Q: The target is nitrate reductase from Leptospira, perhaps one domain of it: MGEDHTIKAHQHGWNSVAKIKLSDGFPFHPKLSSWFSDYSKIPASTEIEVLEVSCGEASCPTEETLFVWEESGFGRREFRISRKKEKISKMDMDLSWKKFSS
The starting binder is a nanobody, numbered sequentially along its chain: QVQLVESGGGLVQPGGSLRLSCAASRSLSDFYAVGWYRQAPGKERESVASHLDDGSIVYADSVKGRFTISRDNAKNTVYLQMNSLKPEDTAVYYCTTLDKRTGELSWGQGTQVTVSS

Modelled complex:
Amino acid sequence: MGEDHTIKAHQHGWNSVAKIKLSDGFPFHPKLSSWFSDYSKIPASTEIEVLEVSCGEASCPTEETLFVWEESGFGRREFRISRKKEKISKMDMDLSWKKFSS
Amino acid sequence: QVQLVESGGGLVQPGGSLRLSCAASRSLSDFYAVGWYRQAPGKERESVASHLDDGSIVYADSVKGRFTISRDNAKNTVYLQMNSLKPEDTAVYYCTTLDKRTGELSWGQGTQVTVSS
Repeated sequence: MGEDHTIKAHQHGWNSVAKIKLSDGFPFHPKLSSWFSDYSKIPASTEIEVLEVSCGEASCPTEETLFVWEESGFGRREFRISRKKEKISKMDMDLSWKKFSS
Repeated sequence: QVQLVESGGGLVQPGGSLRLSCAASRSLSDFYAVGWYRQAPGKERESVASHLDDGSIVYADSVKGRFTISRDNAKNTVYLQMNSLKPEDTAVYYCTTLDKRTGELSWGQGTQVTVSS
């Protein structure tokens, strides 16, 4: 999980903000579904759950997005990007996927 | 659940304009996102414009500068102003909502927009 190592006095939670088929795309980011499809190669009908960091501390600087899906042969997959879901760049995607897939 | 009713589609010449409307059966404050998707013949659906609950607005690159999303919270209505229309904008346009509590994406029936001479 993507933890904020600069603020160790509290725990981060996750708020589910969407459950969307990959083929439907994401209303918060027009390019992300295409990038996700290109990297993951999962069926377009796969439902992706999107979660955002939930933090009870006003000073928490963490901006993270978590993608969760079920994938044949792998089970539950959890892919994390250290970026607010609307602001994910192609570079954010590339670097995060390289880390996830290694 | 939400009922979404689109209107305003039609046939228009290249360079023309159309305004789409979507009436929702619930308060727009119930949704993380309200907006528009489209599906052209033989293509996958794509998000076109979204108005997020924090006030931010997201557009597909292909429509930036030509399309404007807006909303009227008192009327539970979302609009898409489409200017400088091109043949590649031809599609069925769907009003969509992303429910804050369930994460469910909901769709209207769609309205046809055809851009052709």
Where does the binder sit?

A: Mostly around a target loop, Gly25 to Pro30, and the strand Ala18 to Ile20. The binder's Tyr37, Ser50 and Ala33 meet the target's Pro27, Val58 covers Phe28 and Pro30, and Leu98 and Leu105 lie on Ile20. At the rim, Tyr32 reaches Lys85 and Glu86, while Arg45 and Asp61 form salt bridges with Asp24 and Lys31. Structures and outcomes alike are computed, not measured: each mutation's effect is inferred from how a structure prediction model scores the interface.

Q: Take Y32N/A33E, both in CDR1. What happens?

A: In the starting design, Tyr32 hydrogen-bonds to the target's Lys85 and Glu86 and packs against Lys85, while Ala33 rests on Pro27. The double mutant ranks far worse, so the start remains the working design. The model finds no placement it trusts. One plausible reason is that Glu33 puts a charge where a small nonpolar side chain met a proline, but the pair doesn't separate the two effects.

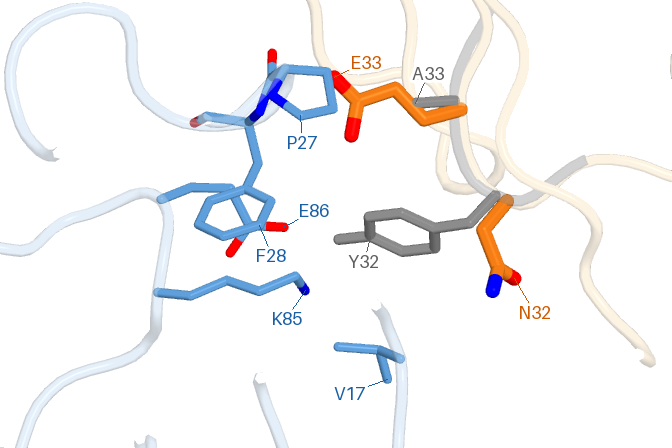
Y32N/A33E laid onto the earlier design's pose, old side chains gray and new ones orange, with the target's Val17, Pro27, Phe28, Lys85 and Glu86 in blue. Throughout, dashed lines are the polar contacts of just the one model drawn; a bond that most other predictions lack is treated as absent in the text.

Q: And Y32N/L98V, which pairs the same CDR1 mutation with one in CDR3?

A: Leu98 packs on the target's Ala18 and Ile20; Tyr32 is as before. This design ranks far better and becomes the working design. Asn32 leaves the Lys85 and Glu86 side and hydrogen-bonds to the backbone of Val17, while Val98 keeps Ala18 but gives up Ile20. Ala60 gains Pro30 and Leu105 gains Asp24, though Ala33 and Leu52 lose contacts. Perhaps the smaller side chains let the binder settle differently; credit belongs to the pair.

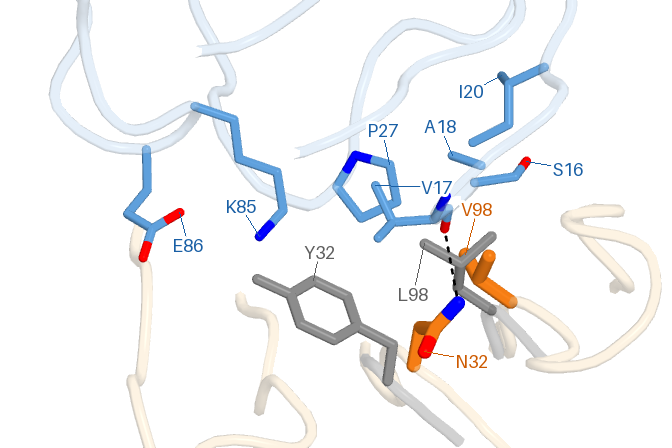
Y32N/L98V beside the target's Ser16, Val17, Ala18, Ile20, Pro27, Lys85 and Glu86.

Q: Next, A33V/S56G?

A: In the working design, Ala33 only grazes Pro27, and Ser56, in CDR2, only grazes Glu86. The new design ranks better and is carried forward. Val33 now packs against Pro27, and Leu52 regains Glu86; Gly56 has no steady contact, and Ser50 keeps its hydrogen bond but loses its packing on Pro27. A larger nonpolar side chain plausibly covers the proline better, though S56G may contribute too.

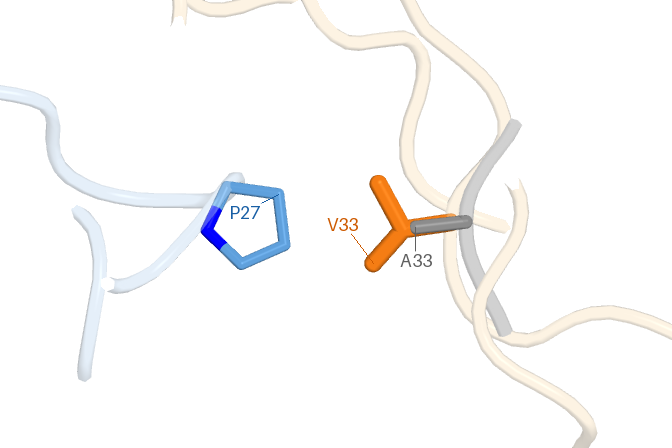
A33V beside the target's Pro27.

Q: What about S50R/L52M in CDR2?

A: Ser50's side chain hydrogen-bonds to the backbone of Pro27, and Leu52 packs on Phe28 and Glu86. The calculation strongly disfavors this design, which ranks far worse, and the working design stands. No reliable pose emerges. Arginine's bulk and charge may be hard to fit in serine's place, but Met52 changes at the same time.

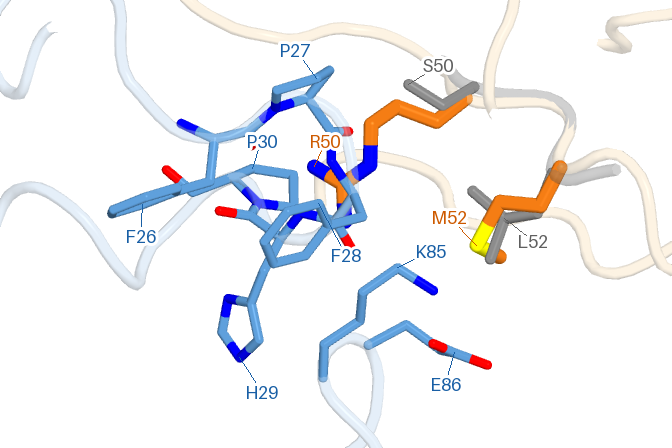
S50R/L52M laid onto the earlier design's pose, near the target's Phe26, Pro27, Phe28, His29, Pro30, Lys85 and Glu86.

Q: Then L105Y, a single mutation in CDR3?

A: Leu105 packs on the target's Ile20 and Asp24. With tyrosine there, the design is far less likely to bind, by the model, and it is dropped. The predicted pose is no longer dependable. Tyrosine is bulkier and carries a polar hydroxyl, so it may not fit the space leucine fills.

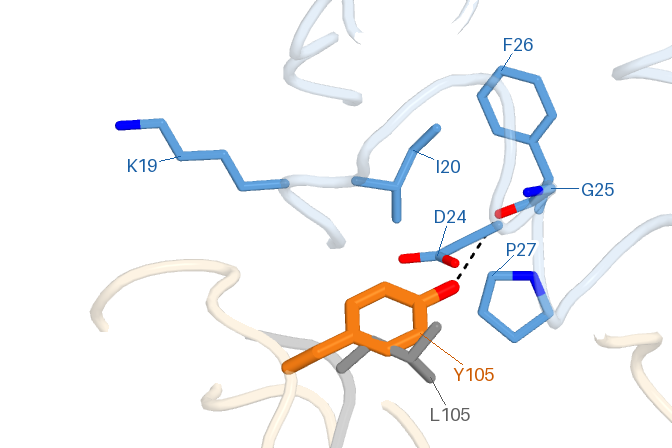
L105Y near the target's Lys19, Ile20, Asp24, Gly25, Phe26 and Pro27.

Q: How does V33S/T102Q fare?

A: Val33 packs on Pro27; Thr102, in CDR3, barely reaches Lys19. This design ranks far lower, leaving the working design unchanged. Ser33 hardly meets Pro27, and Gln102 does no more than Thr102 did. Ser47 also loses its hydrogen bond to Pro27's backbone and Ala60 loses Pro30, although Ser50 now packs on Pro27. Serine is smaller and more polar than valine, a likely part of the loss.

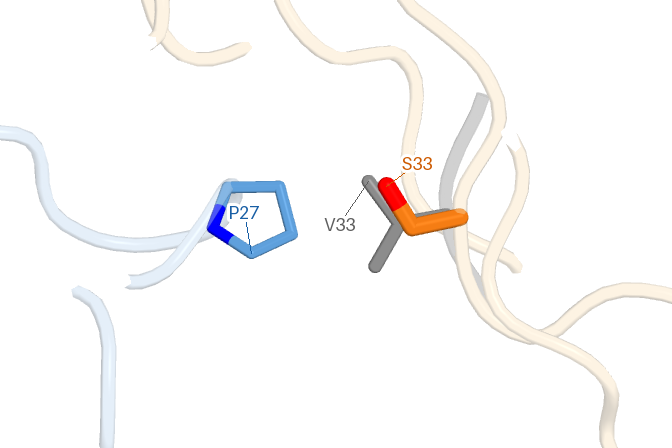
V33S beside the target's Pro27.

Q: S50I/Y59N, again in CDR2?

A: Ser50 holds Pro27's backbone through its hydrogen bond, while Tyr59 has only slight contact with Pro30. The pair is predicted to bind far worse and isn't kept. The interface can't be placed with confidence. Isoleucine's side chain cannot hydrogen-bond, which may matter here, but Y59N is not tested separately.

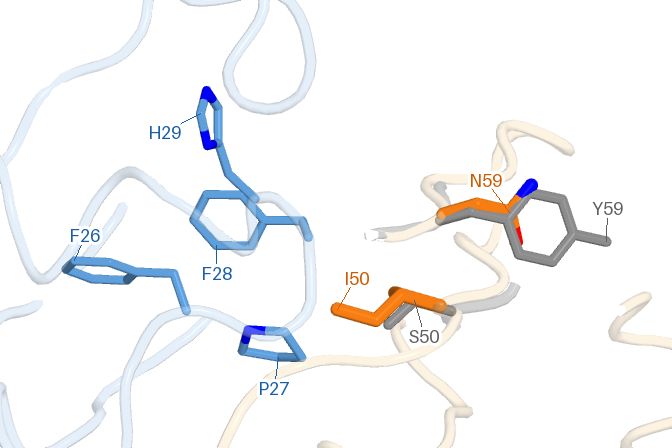
S50I/Y59N laid onto the earlier design's pose, near the target's Phe26, Pro27, Phe28 and His29.

Q: K100R/L105S, both in CDR3?

A: Lys100 lightly touches Ser16, and Leu105 covers Ile20 and Asp24. The result ranks far worse, so the working design stays. Again the pose is uncertain. Serine offers much less nonpolar surface to Ile20 than leucine does, a probable weakness, with K100R's share unknown.

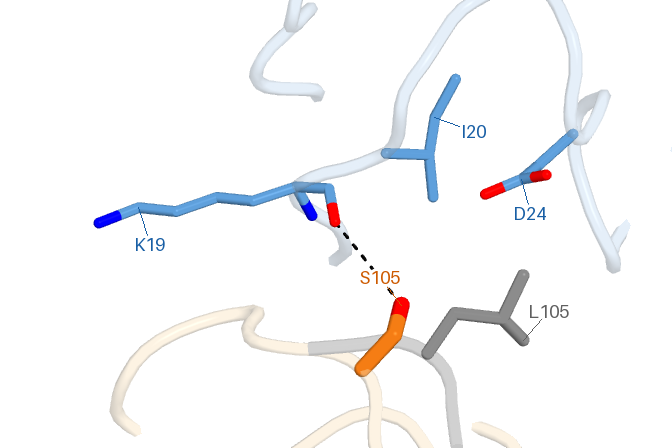
L105S near the target's Lys19, Ile20 and Asp24.

Q: S50R by itself?

A: Ser50 still makes its hydrogen bond to the backbone of Pro27. Alone, the mutation is heavily disfavored by the calculation, ranking far worse, and is set aside. The model commits to no pose. So S50R is damaging even without L52M, consistent with a long, charged side chain suiting this spot poorly.

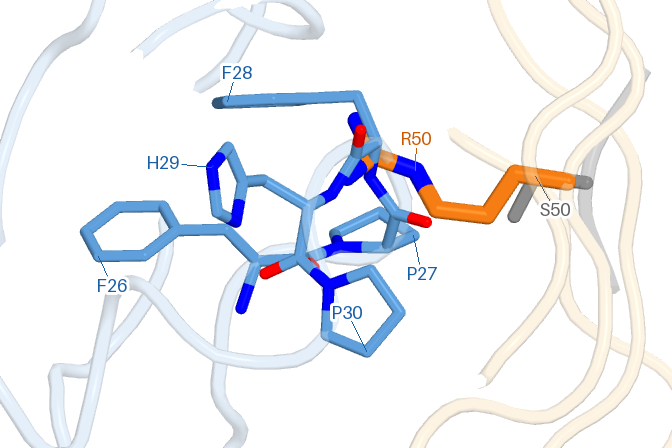
S50R laid onto the earlier design's pose, near the target's Phe26, Pro27, Phe28, His29 and Pro30.

Q: L52W, also alone?

A: Leu52 packs on Phe28 and Glu86. Tryptophan here ranks far worse, and the working design is retained. The binding pose becomes unreliable. Phe28 might seem to invite another aromatic ring, but tryptophan is much larger than leucine and may not fit.

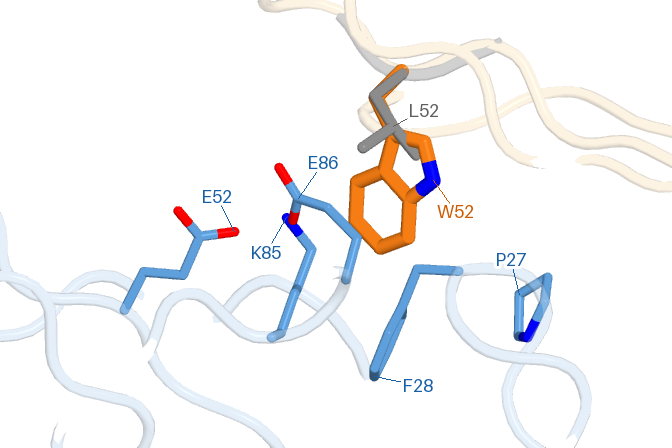
L52W laid onto the earlier design's pose, near the target's Pro27, Phe28, Glu52, Lys85 and Glu86.

Q: Y59K/V98A?

A: Tyr59 merely brushes Pro30, and Val98 packs on Ala18. This design ranks worse, though not drastically, and is not adopted. Lys59 still only brushes Pro30, while Ala98 loses Ala18 and just grazes Val17. Arg45 gains a salt bridge with Asp24, but Leu105 and Trp107 lose their packing there. Alanine's smaller nonpolar surface is a likely factor.

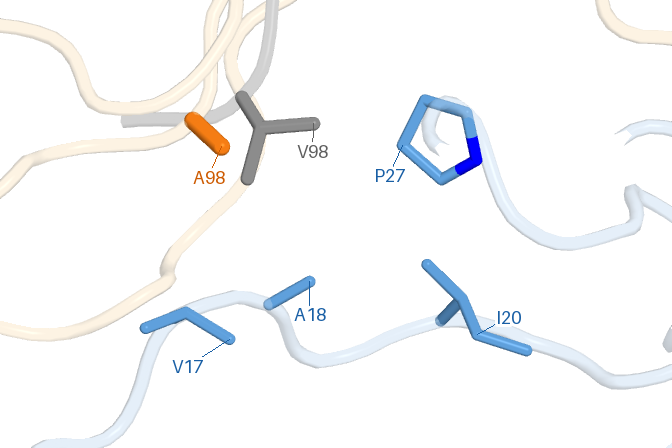
V98A near the target's Val17, Ala18, Ile20 and Pro27.

Q: G103R, in CDR3?

A: Gly103 pairs with Lys19, backbone to backbone. With arginine, the design ranks better and becomes the working design. The pairing survives, and the new side chain hydrogen-bonds to Ser16, packs along Ser16 to Lys19 and forms a salt bridge with Glu49. These added contacts probably outweigh having Lys19's like charge nearby. As a single mutation, G103R earns the credit itself.

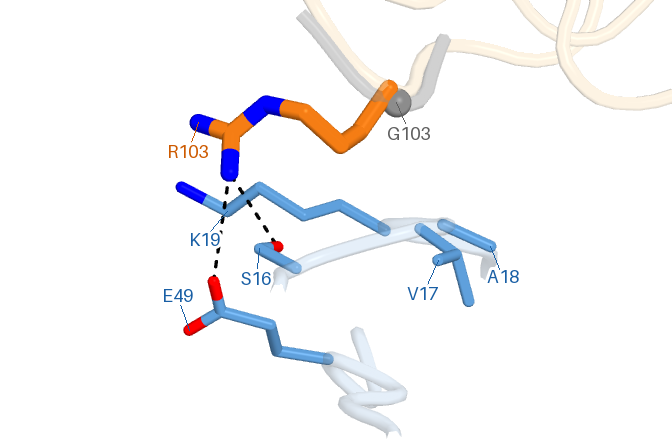
G103R near the target's Ser16, Val17, Ala18, Lys19 and Glu49.

Q: V98I/R103D?

A: Val98 packs on Ala18; Arg103 has the contacts just described. The double mutant ranks lower, a plain loss, and goes no further. Ile98 reaches Ile20 and Pro27 as well as Ala18, but Leu105 loses Ile20. Asp103 keeps the strand contacts yet sits near Glu49 with the same negative charge, where arginine had a salt bridge. That reversal is a likely cause.

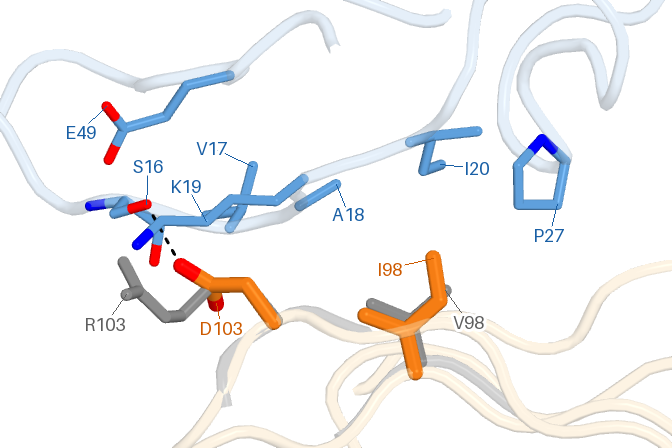
V98I/R103D near the target's Ser16, Val17, Ala18, Lys19, Ile20, Pro27 and Glu49.

Q: S50I/L105N?

A: Ser50 bonds to Pro27's backbone, and Leu105 packs on Ile20 and Asp24. The model rates this design far less likely to bind, and the working design holds. It gives no trustworthy pose. Losing a hydrogen-bonding side chain at one position and a nonpolar one at the other could both hurt.

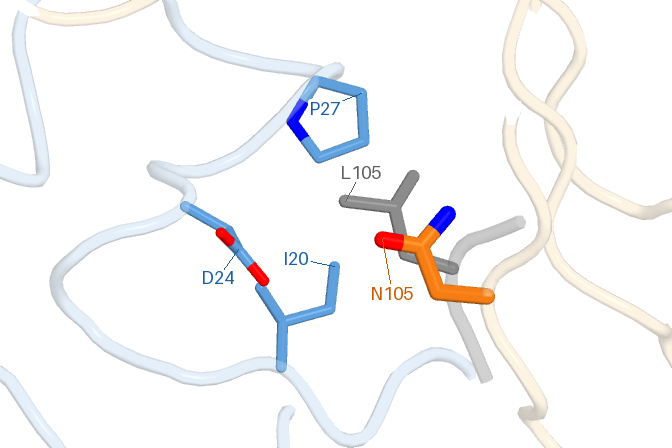
S50I/L105N laid onto the earlier design's pose, near the target's Ile20, Asp24 and Pro27.

Q: N32Y/R103G, which restores both starting residues?

A: Asn32 hydrogen-bonds to Val17's backbone and packs on Val17, while Arg103 spans Ser16 to Lys19 and reaches Glu49. Going back ranks far worse, so both newer residues stay. The pose loses its certainty. R103G alone would recreate the previous working design, which had a confident pose, so Tyr32 probably accounts for much of the damage.

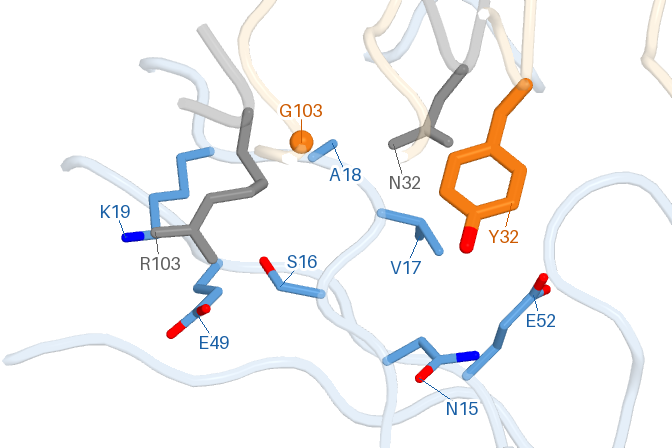
N32Y/R103G near the target's Asn15, Ser16, Val17, Ala18, Lys19, Glu49 and Glu52.

Q: D54M/L105K?

A: Asp54, in CDR2, has a salt bridge with Lys84, despite Glu86's like charge nearby; Leu105 packs on Ile20 and Asp24. This pair is predicted to bind far worse and is rejected. No pose is convincing. Methionine cannot form the salt bridge, and lysine puts a charge beside Ile20, so either change may be to blame.

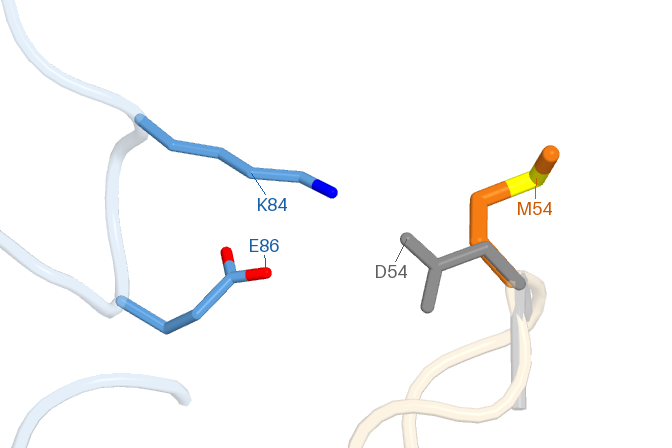
D54M laid onto the earlier design's pose, near the target's Lys84 and Glu86.

Q: L52W/R103K?

A: Leu52 packs on Phe28 and Glu86, and Arg103 links the strand to Glu49. The design ranks far worse and is not carried forward. Trp52 now touches Val17, Pro27, Phe28 and Lys85, but Asn32 and Val33 lose their packing and Tyr37 its bond to Asp24's backbone. Lys103 keeps the strand contacts without the Glu49 salt bridge. Tryptophan's bulk may disturb its neighbors.

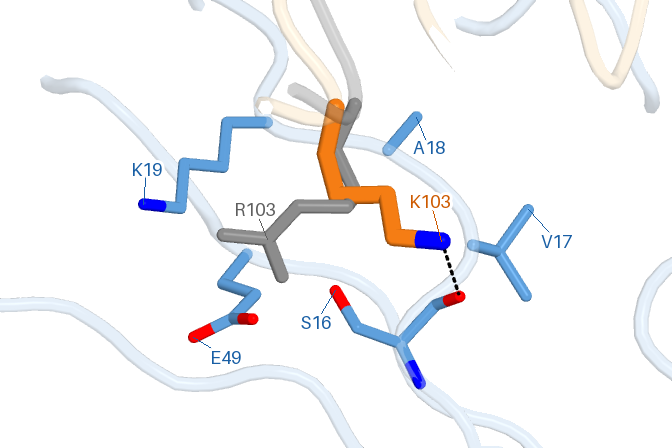
R103K near the target's Ser16, Val17, Ala18, Lys19 and Glu49.

Q: Which design is best overall, and what does this target want?

A: The best is the working design with Y32N, A33V, S56G, L98V and G103R, which ranks far better than the start: QVQLVESGGGLVQPGGSLRLSCAASRSLSDFNVVGWYRQAPGKERESVASHLDDGGIVYADSVKGRFTISRDNAKNTVYLQMNSLKPEDTAVYYCTTVDKRTRELSWGQGTQVTVSS

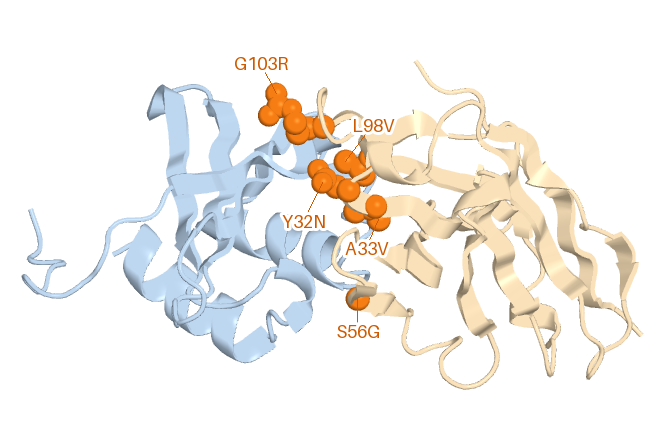
The whole complex, target pale blue and binder pale orange, with the side chains that differ from the start as orange spheres.

The predictions favor compact, nonpolar side chains around Pro27 and Ile20. Leu105 looks essential: tyrosine fails alone, and serine, asparagine and lysine fail in pairs. Leu52 suits Phe28 and Glu86, whereas tryptophan fails alone. Val33 covers Pro27, while designs with serine or glutamate there do poorly. Val98 appears to suit Ala18; alanine and isoleucine rank worse, though only in pairs.

Polar groups are favored where they have a definite partner. Ser50 should stay small and able to hydrogen-bond to Pro27's backbone: arginine fails alone, isoleucine in two pairs. Asn32 goes with the Val17 contact and seems preferable to tyrosine. Position 103 favors a long, positive side chain that reaches Glu49; aspartate's charge is wrong for that, and lysine's value is unclear beside L52W. Asp54 is probably worth keeping for Lys84.

The things to avoid are bulk at positions 50, 52 and 105, charge against Pro27 or Ile20, and negative charge near Glu49.